The target is the phage gp6-like head-tail connector protein.

Target sequence: MEIEESSLAEKLKAHLHFEEGMDDSLLELYIKNAEKYVKKATGKQAEYLVIMVAGIMFEYRVSEKELGEALEAMTPFFVQEAFVDEETNEQP

Starting binder: SEEAEIYREAVRLAEEAAARYPNTIFGLIFRQFVDTLERVRDRGEAGLEVLEQLYPSIRRLYRLASRQ

All structures and binding outcomes here are computational predictions, with no experimental measurements behind them.

The first candidate combines Ile29→Tyr and Leu54→Val, and it is predicted to bind far worse than the starting design. Ile29, on the binder's second helix, originally rests against the target's Met52, Ile56 and Met74, while Leu54 on the third helix meets the target's Pro76. The mutant cannot be placed on the target with confidence. A bulky tyrosine may not fit that hydrophobic patch, though the shorter valine could also contribute. The starting design remains the parent, the best design so far and the base for new mutations.

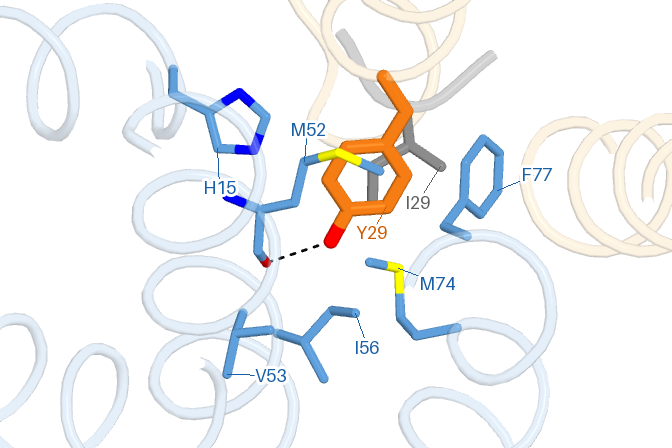
Ile29→Tyr near the target's Met52, Ile56, Met74 and Phe77, with the old side chain in gray, the new one in orange and target residues in blue. Dashes in these pictures mark polar contacts in a single prediction; the discussion ignores those that don't recur across predictions.

With Ile29→Lys alone, predicted binding is greatly reduced. Again no reliable complex emerges, and this time a single mutation is responsible. Lysine would bring a charge among the target's Met52, Ile56 and Met74, which cannot make up for the water it would lose. Together with the tyrosine result, this suggests a site suited to a compact, nonpolar side chain.

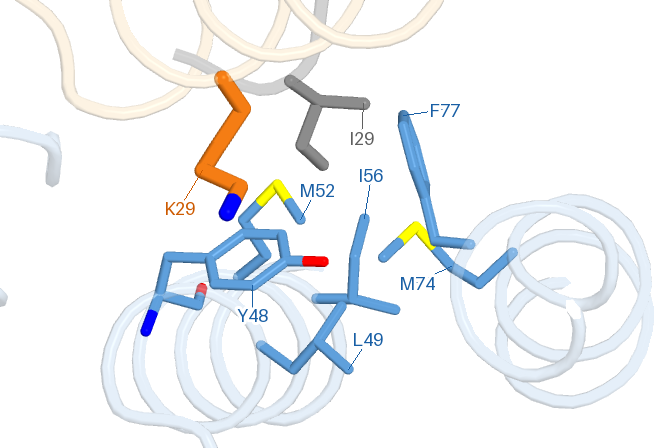
Ile29→Lys overlaid on the parent's pose, near the target's Met52, Ile56, Met74 and Phe77.

Pairing Phe26→Val with Arg39→Ser gives a candidate that ranks worse. In the parent, the Phe26 ring lies against the target's Tyr60, whereas Arg39 only grazes the target's Gln80. The new binding geometry is uncertain. Valine may be too short to replace the ring contact, but the effects of the two mutations cannot be separated, and neither is kept.

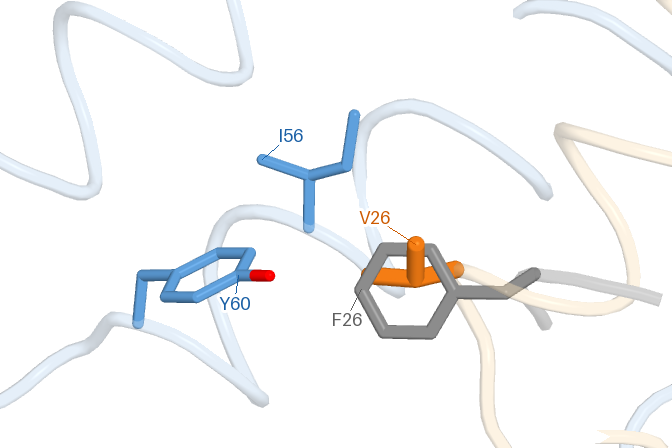
Phe26→Val beside the target's Ile56 and Tyr60.

Next comes Phe33→Tyr, which is predicted to bind far better. The phenylalanine on the binder's second helix sits against the target's Phe77. Tyrosine preserves that aromatic contact and adds a hydrogen bond to the backbone of the target's Ala73. The only chemical difference is a hydroxyl group, so the gain probably comes from giving a well-placed ring a polar tip that finds a partner. This candidate becomes the parent.

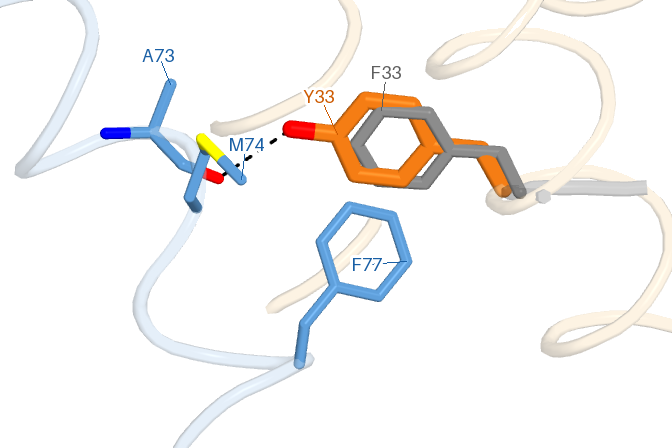
Phe33→Tyr with the target's Ala73, Met74 and Phe77.

Gln53→Phe and Ala65→Met together leave predicted binding essentially unchanged. Phe53 leans on the target's Pro76 as the glutamine did, and Met65, like the alanine, hardly reaches the target's Tyr60. Elsewhere, small gains and losses appear to cancel: the binder's Arg39 picks up a hydrogen bond to the target's Gln80, for instance, while its Val50 loses touch with that residue. The extra hydrophobic bulk brings no evident benefit, and the parent stays.

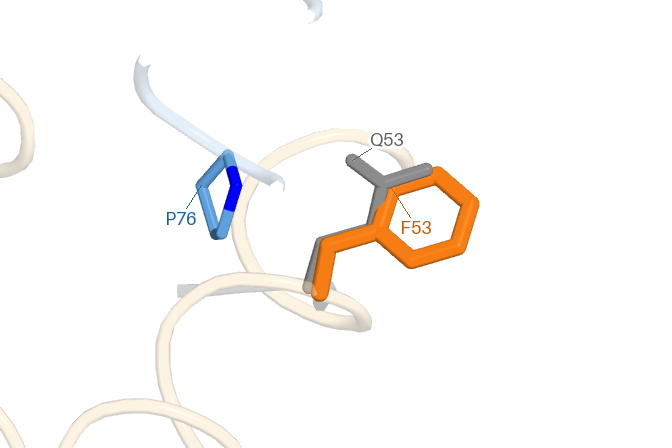
Gln53→Phe next to the target's Pro76.

A candidate carrying Leu28→Glu and Ala65→Thr ranks far worse. Leu28, on the second helix, nestles against the target's His15 and Met52, but glutamate makes only glancing contact with them. The binder's Ser57 also loses its hydrogen bond to the backbone of the target's Ala73. Since position 65 stays at the fringe with either side chain, the likelier cause is the exchange of a hydrophobic contact for a charged group that prefers water. Both mutations are dropped.

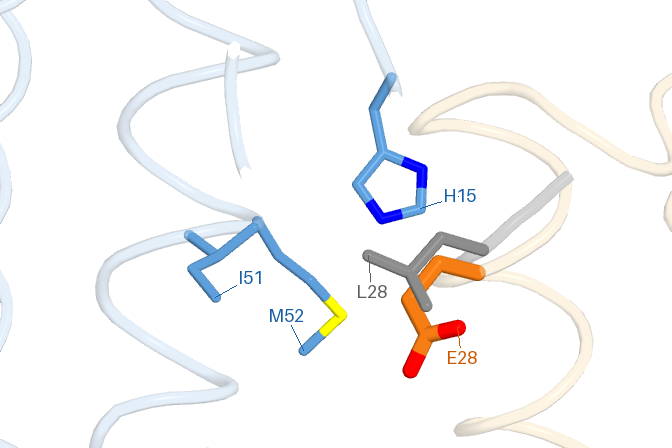
Leu28→Glu near the target's His15, Ile51 and Met52.

Predicted binding improves with Arg39→Thr and Leu61→Met. On the third helix, Leu61 touches the target's Ala70, and the longer, more flexible methionine reaches Ala73 as well. Thr39 only brushes the target's Gln80, where arginine had no lasting contact, but the binder's nearby Thr36 now meets Phe77 and Gln80, and its Val40 meets Gln80. Some contacts disappear, including the Ser57 hydrogen bond. Either mutation could be improving the fit, and both pass into the new parent.

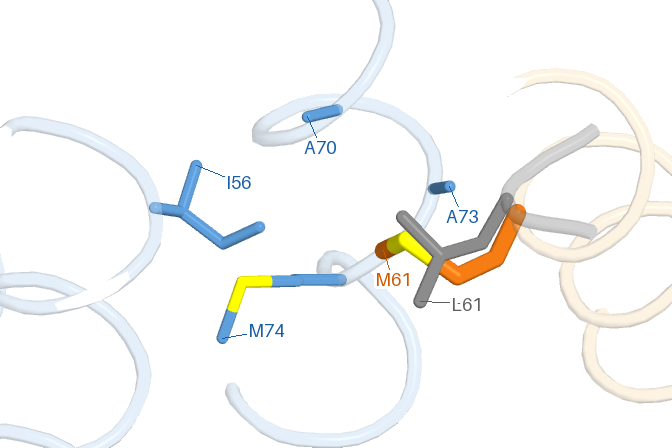
Leu61→Met among the target's Ile56, Ala70, Ala73 and Met74.

The following candidate introduces Phe26→His and Gln32→His, and it ranks better than its parent. His26 gives up the phenylalanine's contact with the target's Ile56, but stays against Glu59 and Tyr60 and forms a hydrogen bond to Tyr60. His32 has the same target neighbors as the glutamine, Tyr48, Met52 and Phe77, which its flat ring may suit better. In addition, the binder's Ile29 gains contact with Met74 and its Met61 with Ile56, while a few peripheral contacts fade. Neither histidine is tested alone, so the credit belongs to the pair, and both are carried forward.

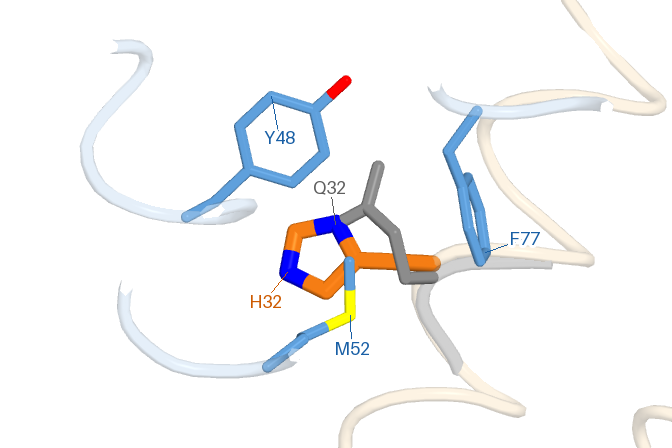
Gln32→His with the target's Tyr48, Met52 and Phe77.

When His26→Tyr is combined with Leu64→Gln, the binder is predicted to bind far worse. No dependable pose is found, so only the parent's contacts offer clues. There, His26 hydrogen-bonds to the target's Tyr60, and Leu64 on the third helix lies among Tyr60, Glu66, Glu69 and Ala70. Tyrosine could be too long at position 26, or glutamine too polar to replace the leucine's packing. The parent is retained.

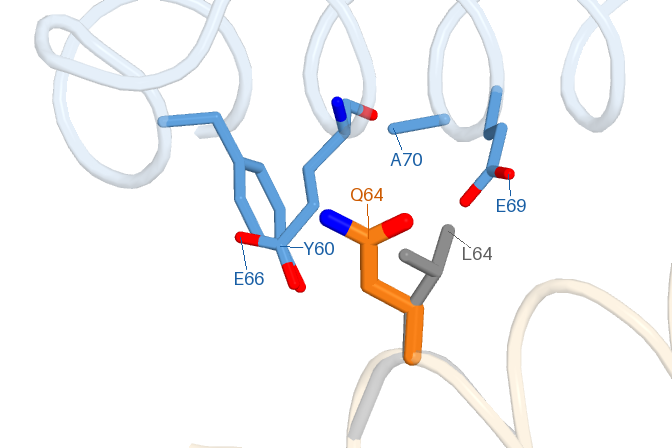
Leu64→Gln superimposed on the parent's pose, with the target's Tyr60, Glu66, Glu69 and Ala70.

Arg60→Leu makes no appreciable difference to predicted binding. The arginine, on the third helix, lies along the target's Glu69, Glu72 and Ala73 and forms a salt bridge with Glu72. Leucine keeps the contacts with Glu69 and Ala73 but cannot pair with a charge. The salt bridge therefore seems to contribute little overall, as is common when water competes for both partners. With nothing gained, Arg60 stays.

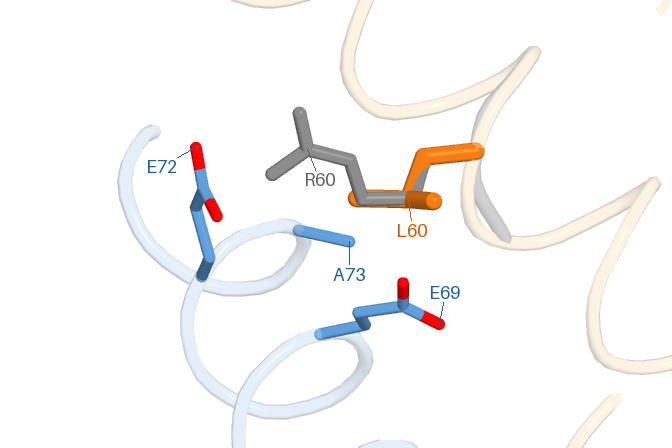
Arg60→Leu facing the target's Glu69, Glu72 and Ala73.

The combination of Ile25→Asp and Gln68→Ile ranks far worse. In the parent, Ile25 on the second helix fits against the target's His15 and Gly55 and makes a backbone-to-backbone hydrogen bond with His15. Gln68, at the binder's tail, scarcely meets the target's Glu59 and Tyr60. The mutant has no trustworthy pose, but aspartate is the stronger suspect, since it removes hydrophobic surface and puts a negative charge near the target's Glu59. Neither mutation is adopted.

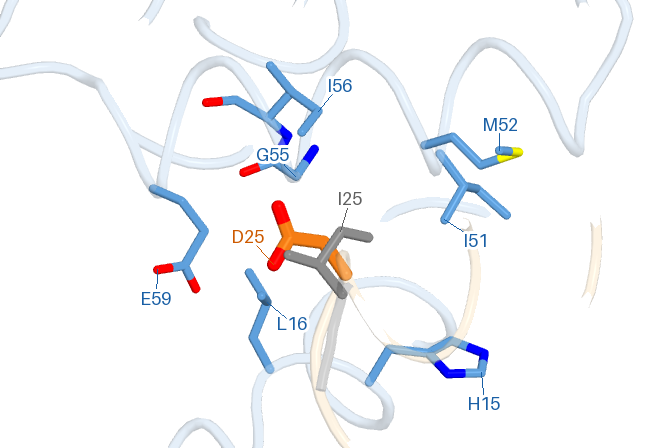
Ile25→Asp near the target's His15, Met52, Gly55 and Glu59.

With Asp35→Glu and Pro56→Ser, the candidate ranks about level with the parent. These positions, on the binder's second and third helices, have no sustained contact with the target before or after. A few contacts elsewhere slip, including that of the binder's Met61 with the target's Ile56, without a clear cost. The parent is unchanged.

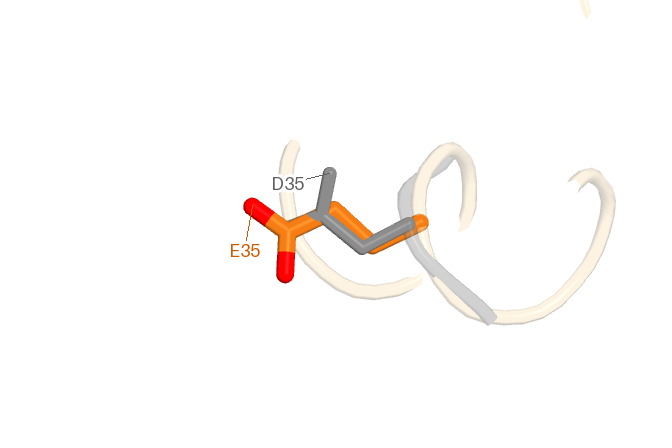
Asp35→Glu, with no target residue close enough to be drawn.

Predicted binding is reduced by Arg43→His together with Gln68→Leu. Position 43 trades a faint contact with the target's Gln80 for an equally faint one with Glu87, while Leu68 settles against Glu59 and Tyr60 more closely than glutamine did. The binder gains hydrogen bonds through Thr36 and the Leu64 backbone, but its Ile29 loses the target's Met74 and its Arg60 no longer packs against Glu72. These mixed changes do not clearly explain the decline, and the candidate is set aside.

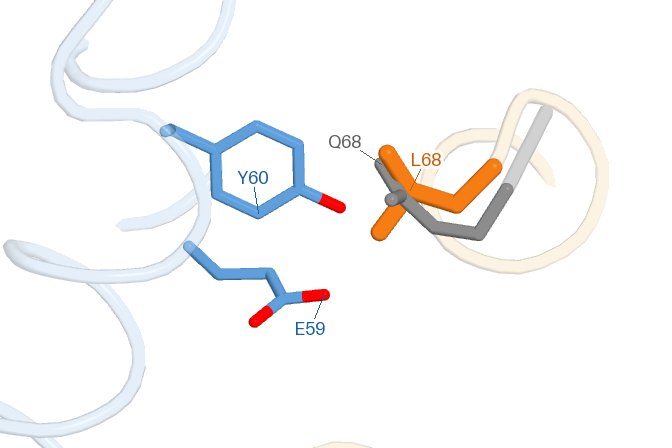
Gln68→Leu beside the target's Glu59 and Tyr60.

Arg60→Leu returns, now alongside Glu2→Arg, and predicted binding is about the same as the parent's. Position 2, on the binder's first helix, does not engage the target with either charge. Leu60 rests on the target's Glu69, Glu72 and Ala73 without the arginine's salt bridge, further evidence that this charge pair is dispensable. The parent stays as it is.

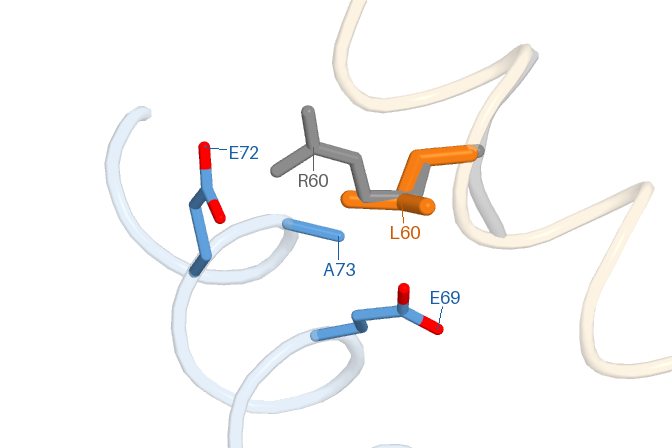
Arg60→Leu alongside the target's Glu69, Glu72 and Ala73.

A binder with Ile25→Tyr and Arg43→Leu is predicted to bind far worse. Tyr25 retains the backbone hydrogen bond to the target's His15 and the contact with Gly55. It also spreads onto Leu16, Met52, Ile56 and Glu59 and hydrogen-bonds to the Met52 backbone, while Leu43 loses the arginine's slight contact with Gln80. Meanwhile, the binder's Ile29 parts from Met74 and its Met61 from Ile56. The large ring may wedge the surfaces apart, although those same contacts slipped harmlessly in an earlier candidate and Leu43 may share the blame. More contacts at one position do not guarantee a better design, and this pair is discarded.

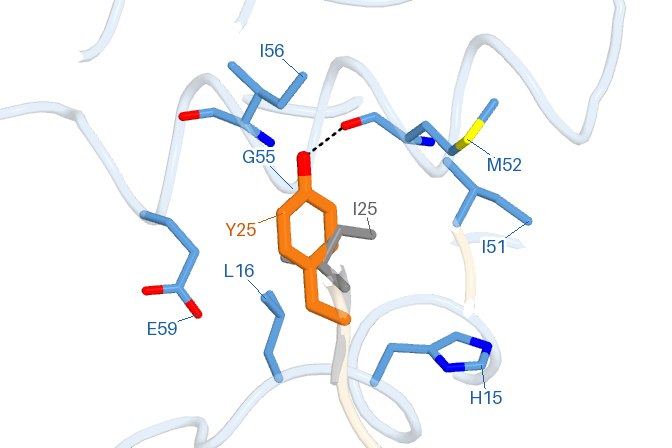
Ile25→Tyr among the target's His15, Leu16, Met52, Gly55, Ile56 and Glu59.

Arg31→Met plus Leu64→Phe yields a candidate that ranks far below the parent. Arg31 only skims the target's His15, whereas Leu64 is tucked among Tyr60, Glu66, Glu69 and Ala70. The mutant complex is too uncertain to show new contacts, but a rigid phenyl ring may be too large for the leucine's place. Both replacements of Leu64, one polar and one aromatic, accompany steep declines, though each comes with another mutation. Leucine is kept, as is Arg31.

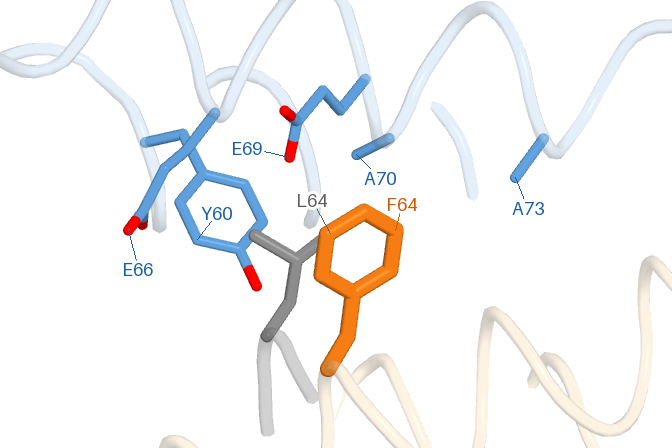
Leu64→Phe with the target's Tyr60, Glu66, Glu69, Ala70 and Ala73.

Arg43→Lys and Arg67→Lys leave the ranking roughly where it was. Lys43 lies against the target's Val84 instead of grazing Gln80. At the end of the third helix, Arg67 forms salt bridges with the target's Glu66 and Glu69, and lysine keeps the one to Glu66. Preserving the positive charges may be enough at these edges of the interface, and the parent is not replaced.

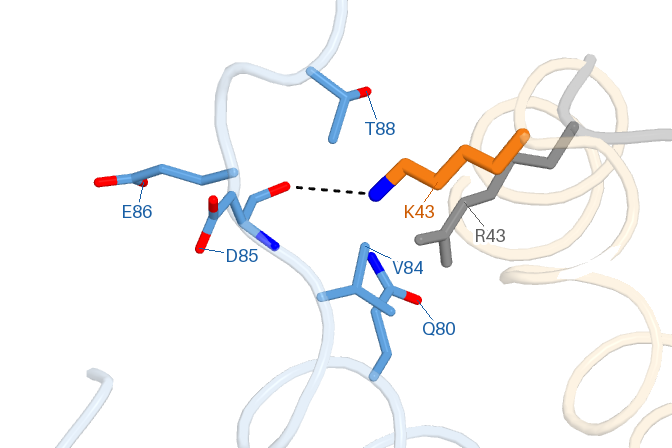
Arg43→Lys near the target's Gln80, Val84, Asp85 and Glu86.

The best design overall is the parent that emerged from the double histidine candidate. It carries Phe26→His, Gln32→His, Phe33→Tyr, Arg39→Thr and Leu61→Met, has a confidently modelled interface and is predicted to bind far better than the starting design.

Final binder: SEEAEIYREAVRLAEEAAARYPNTIHGLIFRHYVDTLETVRDRGEAGLEVLEQLYPSIRRMYRLASRQ

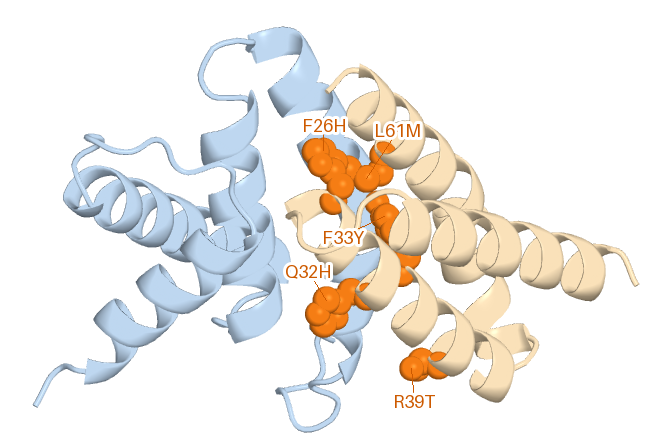
The final complex, with the target in pale blue, the binder in pale orange and side chains that differ from the start as orange spheres.

For this target, the predictions favor a closely fitted hydrophobic core supplied by the binder's second and third helices. On the second helix, that means medium-sized aliphatic side chains: Ile25 at the target's His15 and Gly55, Leu28 at His15 and Met52, and Ile29 among Met52, Ile56, Met74 and Phe77. On the third, Met61 spans the target's Ile56, Ala70 and Ala73, Leu64 fits between Tyr60 and Ala70, and Leu54 meets Pro76.

Around that core, the predictions favor rings that can both pack and hydrogen-bond. The clearest case is the binder's Tyr33, which touches the target's Phe77 and bonds to the Ala73 backbone. His26 at the target's Tyr60 and His32 at Tyr48, Met52 and Phe77 are supported as a pair, and Thr39 is supported only together with Met61. The edges appear more forgiving: binder position 60 accepts leucine in place of a salt bridge, and position 67 accepts lysine opposite the target's Glu66.

The changes to avoid, as far as these predictions go, are charges at binder positions 25, 28 and 29, large aromatic rings at 25, 29 and 64, and a polar replacement for Leu64. Only the penalty for lysine at 29 is shown in isolation, so the other warnings are inferences from paired mutations.